Designing an antibody Fv against a DUF3203 family protein

A surface made of beta strands poses a mixed chemical problem: backbone groups need hydrogen-bond partners, nonpolar side chains need cover, and nearby charges resist burial. The target here is a DUF3203 family protein from Gammaproteobacteria. Every structure and binding outcome below comes from prediction, with nothing measured.

Target: MARKHFEHYEAISSAVPADDAFEAVIAVKRRDSDENAHVIKVANGRRYDLASEADVAAEAALTKVREVSDDGELIWEENAV

Starting Fv: VH: QVQLVQSGAEVKKPGSSVKVSCKASGGSISRYLISWVRQAPGQGLEWMGWIILIQGYKNYAQKFQGRVIITADESSNTAYMELNSLKSEDTAVYYCAKNDFKIRNELTFTWDSKVDIWGQGTMVTVSS VL: DIVLTQTPLSLPVSLGDQASISCRSSQSFLDFSWENLLHWYLQKPGQSPKLLIYKISKRASGVPDRFSGSGSGTDFTLKISRVEAEDLGVYFCSQIILFSPITFGAGTKLELK

Folding the sequences together gives this model.
């Protein structure tokens, strides 16, 4: 699990159990708010055999998030070069 | 208005299995987070696991891993908890409960940790 | 994992008394923006639990304003300003961090002296 701070949101990476497998997610929550967390599936919803694999994939995805929009959507870094 | 109605009380022998049902009304079971919680006589609440059918998500408490199977059936609008290899210590009231959960789109959803609706409970007695 | 410790385990009262119930978490959420995951339930005799207070201090629908919740960090409190007969039963706190198991306190039985 990794954390990343944005202007209005805090984001964490996580692995979530999905049947006998795991999925990689990023959860964002508005700072200083009682709103529930907003959970986004990453890596196209790919399922991993091990929680550690999903966690690594979620952490890697989080490093590529440039910004979280005002409505809680992920804005990804451009990968040119 | 959402309601959860559970199957009736059961008396079981040690080593057998029980399958408790939890039928939803006022909404679709496939879109809920359904938790199973038990309470032994005179004891506190013990979480067993949860399911979100539409997302394919399940999680089991480590204590019950390998003995519990949580499923749901969209066509009957019913969730199920099956507990295998019953012991006398499994004598308890078994509750299903709903968390507040909202799908935003195919890749995103909102997670709420509070339980807002409980079933009436199902007494399972394990005795020889 | 989180452990929730409730005190007292039994709270004898007279009707009209103020009651105070404590719940302590084994983990502080001050370094984590997601501390609003503490909830309170009331289980009346012979009934299933019902949501009473959510997100530390918010009353569930239909809950009288004599119930209040407060706290931060590891220390949380449920107060009843004037106990009525319908308030008797067992009070549970609960806490969950995203995708973790739900943790319940052991319960506090509010009962007549």
């Amino acid at each position: 699990m990794a954390r990343k701070h944005f202007e209005h949101y805090e984001a964490i990476s996580s692995a979530v159990p999905a049947d006998d497998a795991f999925e990689a997610v990023i959860a964002v929550k508005r700072r200083d708010s009682d709103e529930n967390a907003h959970v986004i599936k990453v890596a196209n919803g790919r399922r991993y055999d091990l929680a550690s694999e999903a966690d690594v994939a979620a952490e890697a995805a989080l490093t590529k998030v440039r910004e979280v929009s005002d409505d809680g959507e992920l804005i990804w870094e451009e990968n040119a070069v | 208005q959402v309601q959860l109605v559970q199957s009736g009380a059961e008396v079981k022998k040690p080593g057998s299995s029980v399958k408790v049902s939890c039928k939803a009304s006022g909404g679709s079971i496939s879109r809920y987070l359904i938790s199973w919680v038990r309470q032994a006589p005179g004891q506190g609440l013990e979480w067993m696991g949860w399911i979100i059918l539409i997302q394919g998500y399940k999680n089991y408490a480590q204590k019950f891993q390998g003995r519990v199977i949580i499923t749901a059936d969209e066509s009957s609008n019913t969730a199920y908890m099956e507990l295998n290899s019953l012991k006398s210590e499994d004598t308890a009231v078994y509750y299903c409960a709903k968390n507040d959960f909202k799908i935003r789109n195919e890749l995103t959803f909102t997670w709420d940790s509070k339980v807002d609706i409980w079933g009436q409970g199902t007494m399972v007695t394990v005795s020889s | 994992d989180i452990v929730l410790t409730q005190t007292p385990l039994s709270l004898p009262v007279s009707l009209g008394d103020q009651a105070s119930i404590s719940c302590r978490s084994s983990q502080s959420f001050l370094d984590f923006s997601w501390e609003n995951l503490l909830h309170w339930y009331l289980q009346k005799p012979g009934q299933s639990p019902k949501l009473l207070i959510y997100k530390i201090s918010k009353r569930a629908s239909g809950v009288p304003d004599r119930f209040s919740g407060s706290g931060s960090g590891t220390d949380f409190t449920l107060k009843i300003s004037r106990v009525e007969a319908e308030d008797l039963g067992v009070y549970f706190c609960s806490q969950i961090i995203l995708f973790s198991p739900i943790t319940f306190g052991a319960g506090t039985k509010l009962e007549l002296k």

HC and LC mark the antibody's heavy and light chains, each numbered sequentially. Every design is made from, and compared with, the template, meaning the best sequence so far.

Design 1 combines LC S33->Y and W34->E in CDR-L1. S33 only grazes target E10 and K29, while W34 lies against target I12, A27, K29 and A37. The pair is expected to make little difference, so the template stays. E34 has no steady contact, but Y33 reaches I12, so one ring may be compensating for the other.

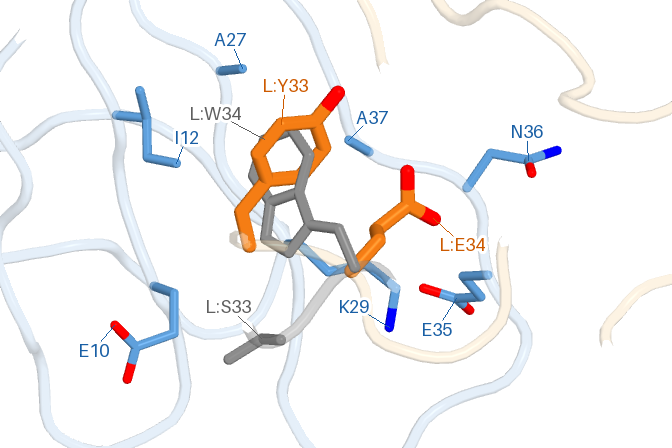
LC S33->Y and W34->E near target I12, A27 and K29, with old side chains gray, new ones orange and target residues blue. Throughout, dashed lines are the polar contacts of just the one model drawn; the description keeps to bonds found in a majority of the models.

Design 2 is HC T110->N, at a CDR-H3 residue that brushes target N36 and A37. This is expected to hurt badly and is dropped. The complex cannot be placed with confidence. Such light contacts don't explain the loss, though threonine's branched side chain may favor an extended loop shape.

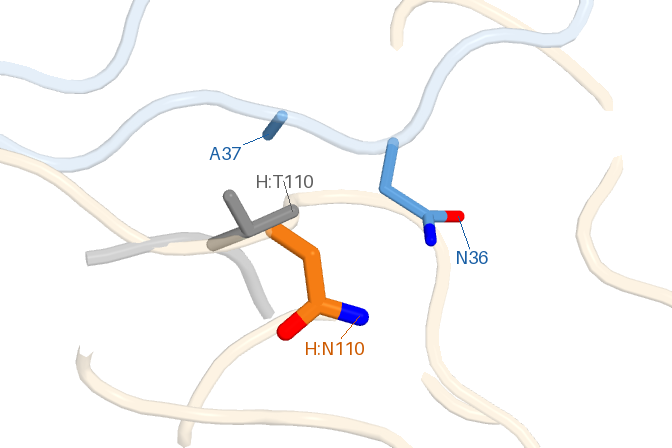
HC T110->N, overlaid on the template's pose, beside target N36 and A37.

Design 3 makes HC L107->F, T108->V and F109->T, plus LC D31->N. L107 and F109 pair backbones with target K41 and V39 and pack against them, T108 touches target I40, and D31's backbone hydrogen-bonds to target R3. The set is expected to hurt greatly and is discarded. No reliable pose emerges. Altering three consecutive residues may disrupt the strand pairing, but no single substitution can be blamed.

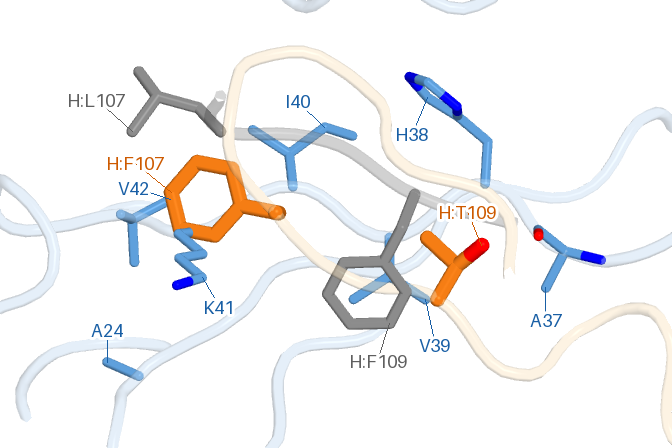
HC L107->F and F109->T, overlaid on the template's pose, along target V39, I40 and K41.

Design 4 pairs HC L107->N, at the partner of target K41, with LC S33->F, where serine skims target E10 and K29. Together they are expected to help, and this becomes the template. N107 keeps both the backbone bond and the packing. F33 spreads over target E10, I12, A27, V28, K29 and A37, while LC W34 gives up A27. The added nonpolar cover is a plausible cause, although neither substitution is tested alone.

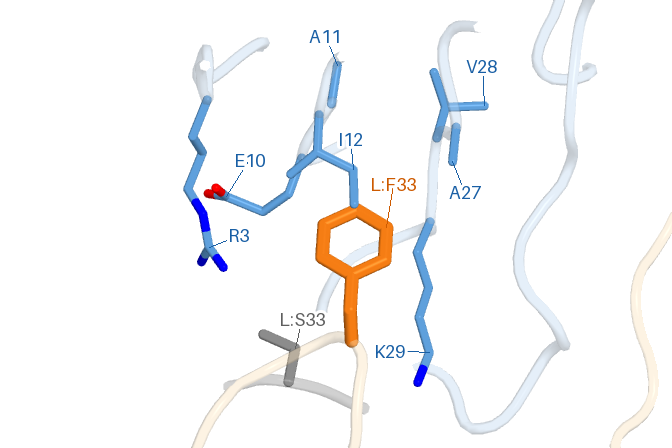
LC S33->F near target E10, I12, A27 and K29, with the old binder overlaid on the new pose.

Design 5 tries HC N107->S and F109->D, at the backbone partners of target K41 and V39. They are expected to hurt severely and are not kept. The binding geometry becomes uncertain, possibly because aspartate puts a charge where a ring covered valine.

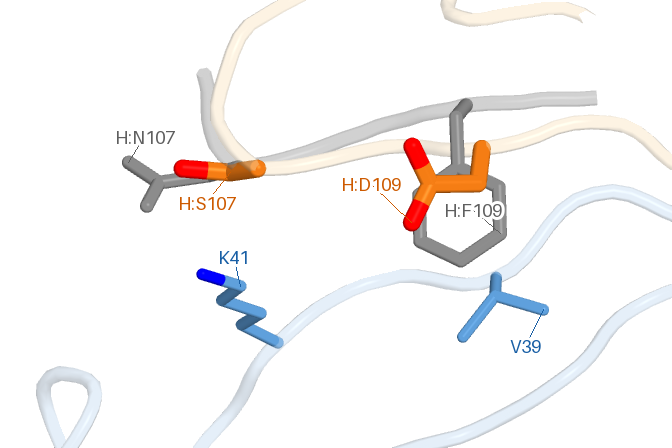
HC N107->S and F109->D with target V39 and K41.

Design 6 is HC W111->F, in CDR-H3, where tryptophan only glances off target N36 and A37. The expected effect is neutral, and the template stands. F111 touches the same residues just as lightly, suggesting the larger ring adds little. Backbone bonds also appear from HC G56 and K58 to target D19 and P17, without evident benefit.

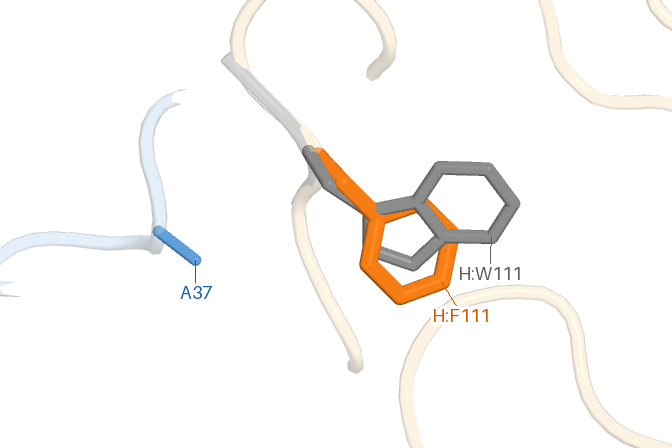
HC W111->F beside target A37.

Design 7 combines HC Y57->F with LC F33->D. Y57, in CDR-H2, rests on target V16, A18, E23 and K41 and hydrogen-bonds to E23, while F33 covers the patch around target I12. The pair is expected to hurt and is set aside. F57 loses the hydrogen bond and the K41 contact. D33 bonds to the backbone of target D32 but sits near its negative charge, probably a poor trade for aromatic packing.

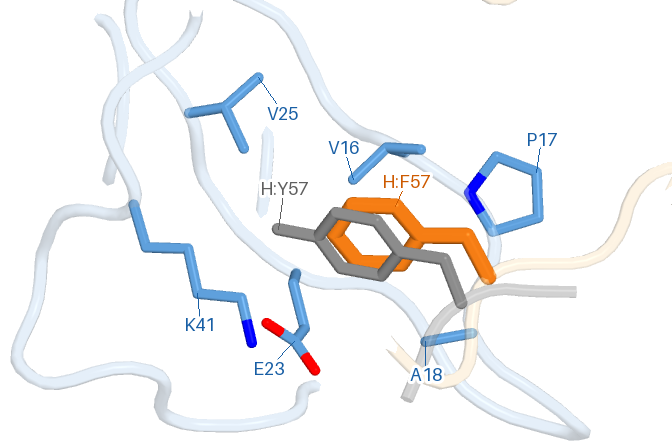
HC Y57->F among target V16, A18, E23 and K41.

Design 8 makes HC D112->H, at a contact with target N36, and LC F33->T, again on the I12 patch. This is expected to hurt, so neither carries forward. Both new residues lack steady contacts, and LC D31 loses a salt bridge to target R3. Threonine is probably too small to replace the ring, though H112 may share the cost.

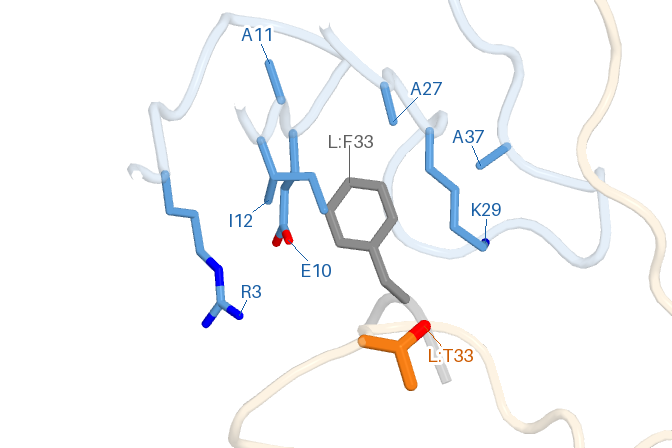
LC F33->T near target E10, I12, A27 and K29.

Design 9 brings HC Y57->L and K58->I. Y57 has its packing and its bond to target E23, whereas K58 hardly meets target P17, A18 and D19. These substitutions are expected to help, and both enter the template. L57 keeps only V16 and A18, I58 packs against D19 and pairs with its backbone, and HC Q55 gains packing on target K41. The E23 bond thus looks dispensable, and isoleucine may steady a strand-like backbone.

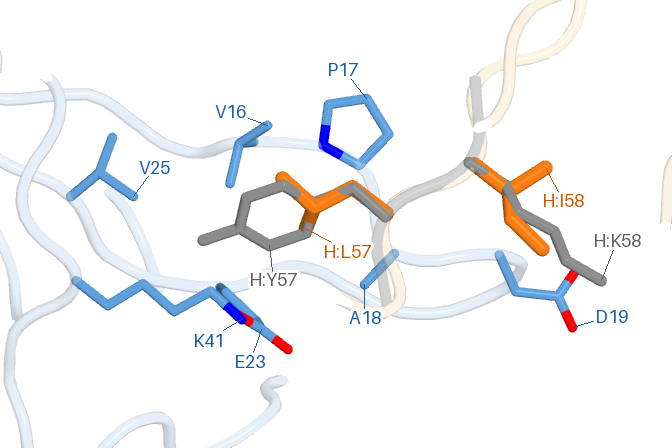
HC Y57->L and K58->I beside target V16, A18, D19 and E23.

Design 10 is HC F109->H alone, replacing the ring that covers target V39. It is expected to hurt heavily and is rejected. With no dependable pose left, the likely lesson is that a smaller, polar ring cannot do phenylalanine's job here.

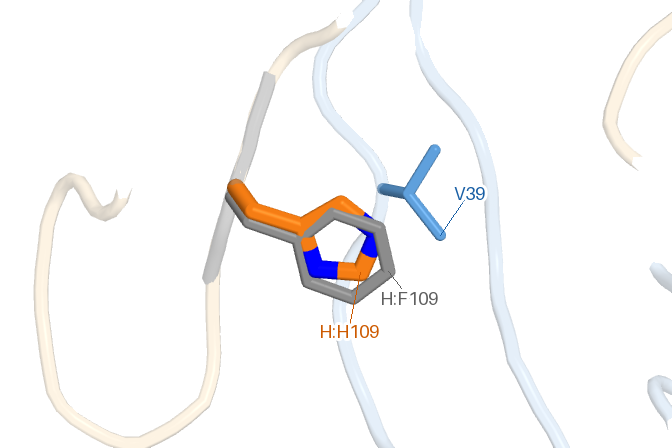
HC F109->H next to target V39.

Design 11 is HC F101->V, at a CDR-H3 residue with no steady target contact. It is expected to help and joins the template. Valine makes no steady contact either, so the interface doesn't explain the gain. An effect on loop shape is possible.

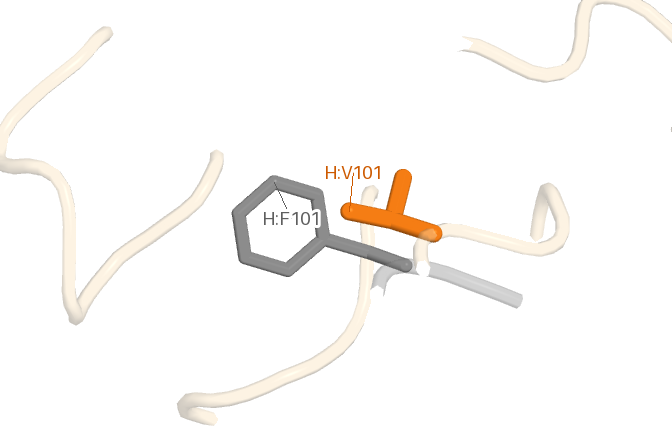
HC F101->V, with no target residue close enough to draw.

Design 12 makes HC R31->N, T110->I and W111->F, plus LC I97->T. R31 and I97 have no stable target contacts. In this template T110 packs against target N36, and W111 pairs backbones with target A37. The combination is expected to help and becomes the template.

I110 touches both N36 and target H38, while F111 loses the backbone bond. In CDR-L1, W34 gains target E10, A11 and I12, F32 loses target E10 and K29, and D31 loses its salt bridge to target R3. Isoleucine keeps threonine's branching and adds nonpolar surface, which may suit position 110, but the credit belongs to the whole set.

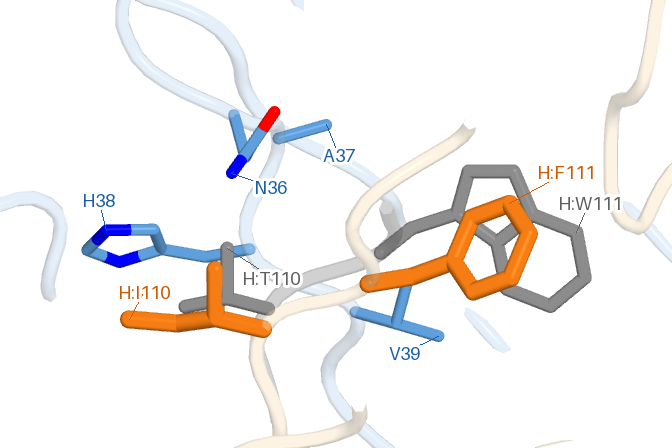
HC T110->I and W111->F along target N36, A37 and H38.

Design 13 tries HC N107->I, F109->Q and D112->Q, with LC E35->I. The old residues contact target K41, V39, N36 and K29, respectively. These changes are expected to hurt sharply and are abandoned. No trustworthy pose is found. Polar glutamine at 109 is a reasonable suspect given design 10, but the others may contribute.

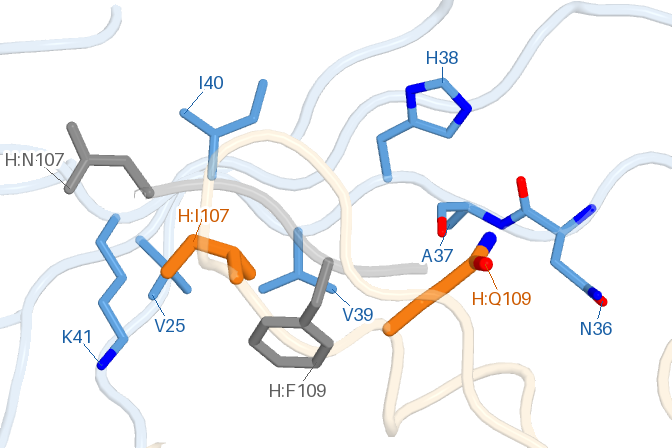
HC N107->I and F109->Q, overlaid on the template's pose, near target V39 and K41.

Design 14 pairs HC I58->P with R104->M. I58 now pairs backbones with target P17 and D19. R104, in CDR-H3, lies against target H38 and hydrogen-bonds to it and to the backbone of target D71. The pair is expected to hurt a great deal, and the template is unchanged. P58 scarcely reaches D19, M104 has no steady contact, and neighboring CDR-H2 contacts disappear. Proline lacks a backbone NH and methionine lacks arginine's donors, so both probably cost hydrogen bonds.

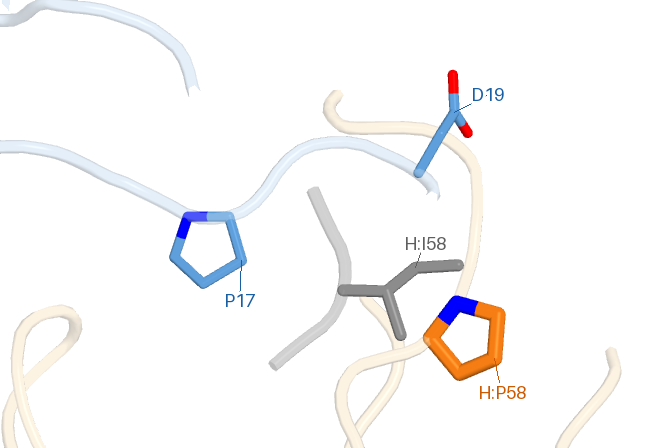
HC I58->P beside target P17 and D19.

Design 15 makes HC R104->Q and F109->L, at the partners of target H38, D71 and V39. It is expected to hurt badly and goes no further. Q104 only brushes H38 and D71, and several CDR-H2 bonds vanish. L109 keeps the backbone bond to V39 but loses the packing. Both replacements may simply lack the reach.

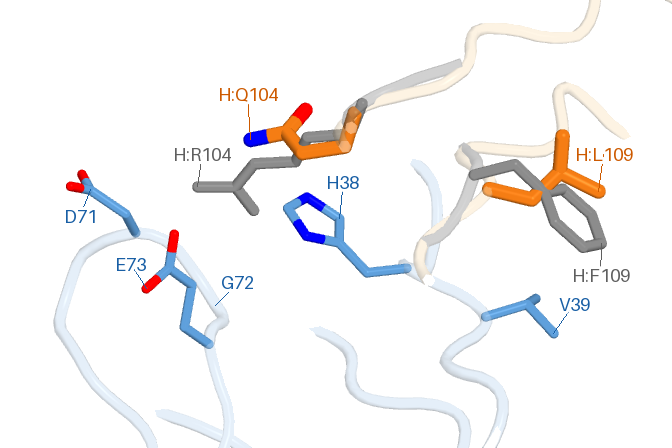
HC R104->Q and F109->L near target H38, V39 and D71.

Design 16 combines HC L57->P, on target V16 and A18, with HC F109->H, on target V39. Both together are expected to hurt severely and are left out. P57 retains only A18, and H109 keeps its backbone bond without packing. HC Q55 and G56 lose their bonds to target K41 and R47, perhaps because proline reshapes the loop. A few contacts gained elsewhere apparently don't compensate.

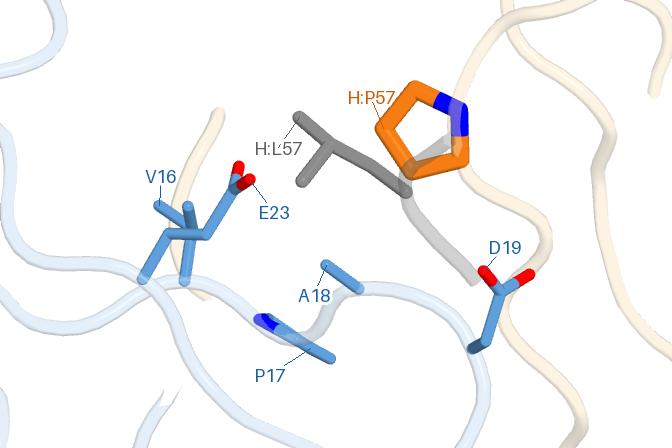
HC L57->P beside target V16, P17 and A18.

The best overall is design 12, predicted to bind far better than the start, with a confidently modelled interface. It carries HC R31->N, Y57->L, K58->I, F101->V, L107->N, T110->I and W111->F, plus LC S33->F and I97->T.

Final Fv: VH: QVQLVQSGAEVKKPGSSVKVSCKASGGSISNYLISWVRQAPGQGLEWMGWIILIQGLINYAQKFQGRVIITADESSNTAYMELNSLKSEDTAVYYCAKNDVKIRNENTFIFDSKVDIWGQGTMVTVSS VL: DIVLTQTPLSLPVSLGDQASISCRSSQSFLDFFWENLLHWYLQKPGQSPKLLIYKISKRASGVPDRFSGSGSGTDFTLKISRVEAEDLGVYFCSQITLFSPITFGAGTKLELK

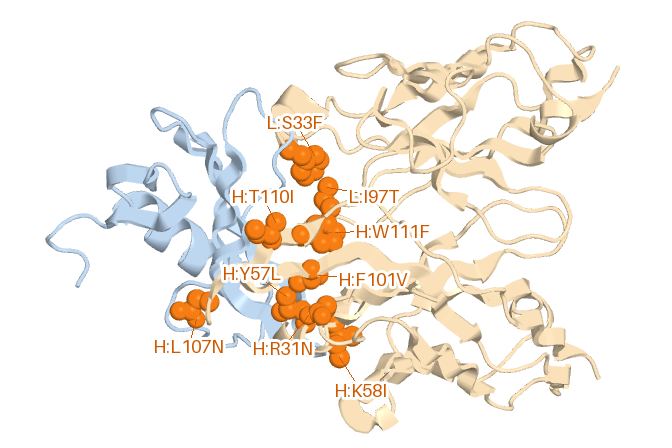
The whole final complex, with the target pale blue, the binder pale orange and side chains that differ from the start as orange spheres.

The predictions favor a binder that pairs backbones with two stretches of this target: HC 107 and 109 with target K41 and V39, and HC 58 with target P17 and D19. Phenylalanine at HC 109 has the strongest support, since every design replacing it is expected to hurt greatly. The models also favor arginine at HC 104 for target H38 and D71, branched threonine or isoleucine at HC 110, and leucine and isoleucine at HC 57 and 58, though much of this rests on combined substitutions.

The patch around target I12 and A27 appears to want aromatic cover, supplied in the final model by LC W34 and F99. Phenylalanine also fares better than aspartate or threonine at LC 33, although it is not among the final contacts. At the rim, LC K55 and K58 offer polar partners to target N36 and D34. The predictions argue against smaller or polar residues at HC 109, asparagine at HC 110 and, less directly, proline at HC 57 or 58 and loss of the arginine at HC 104.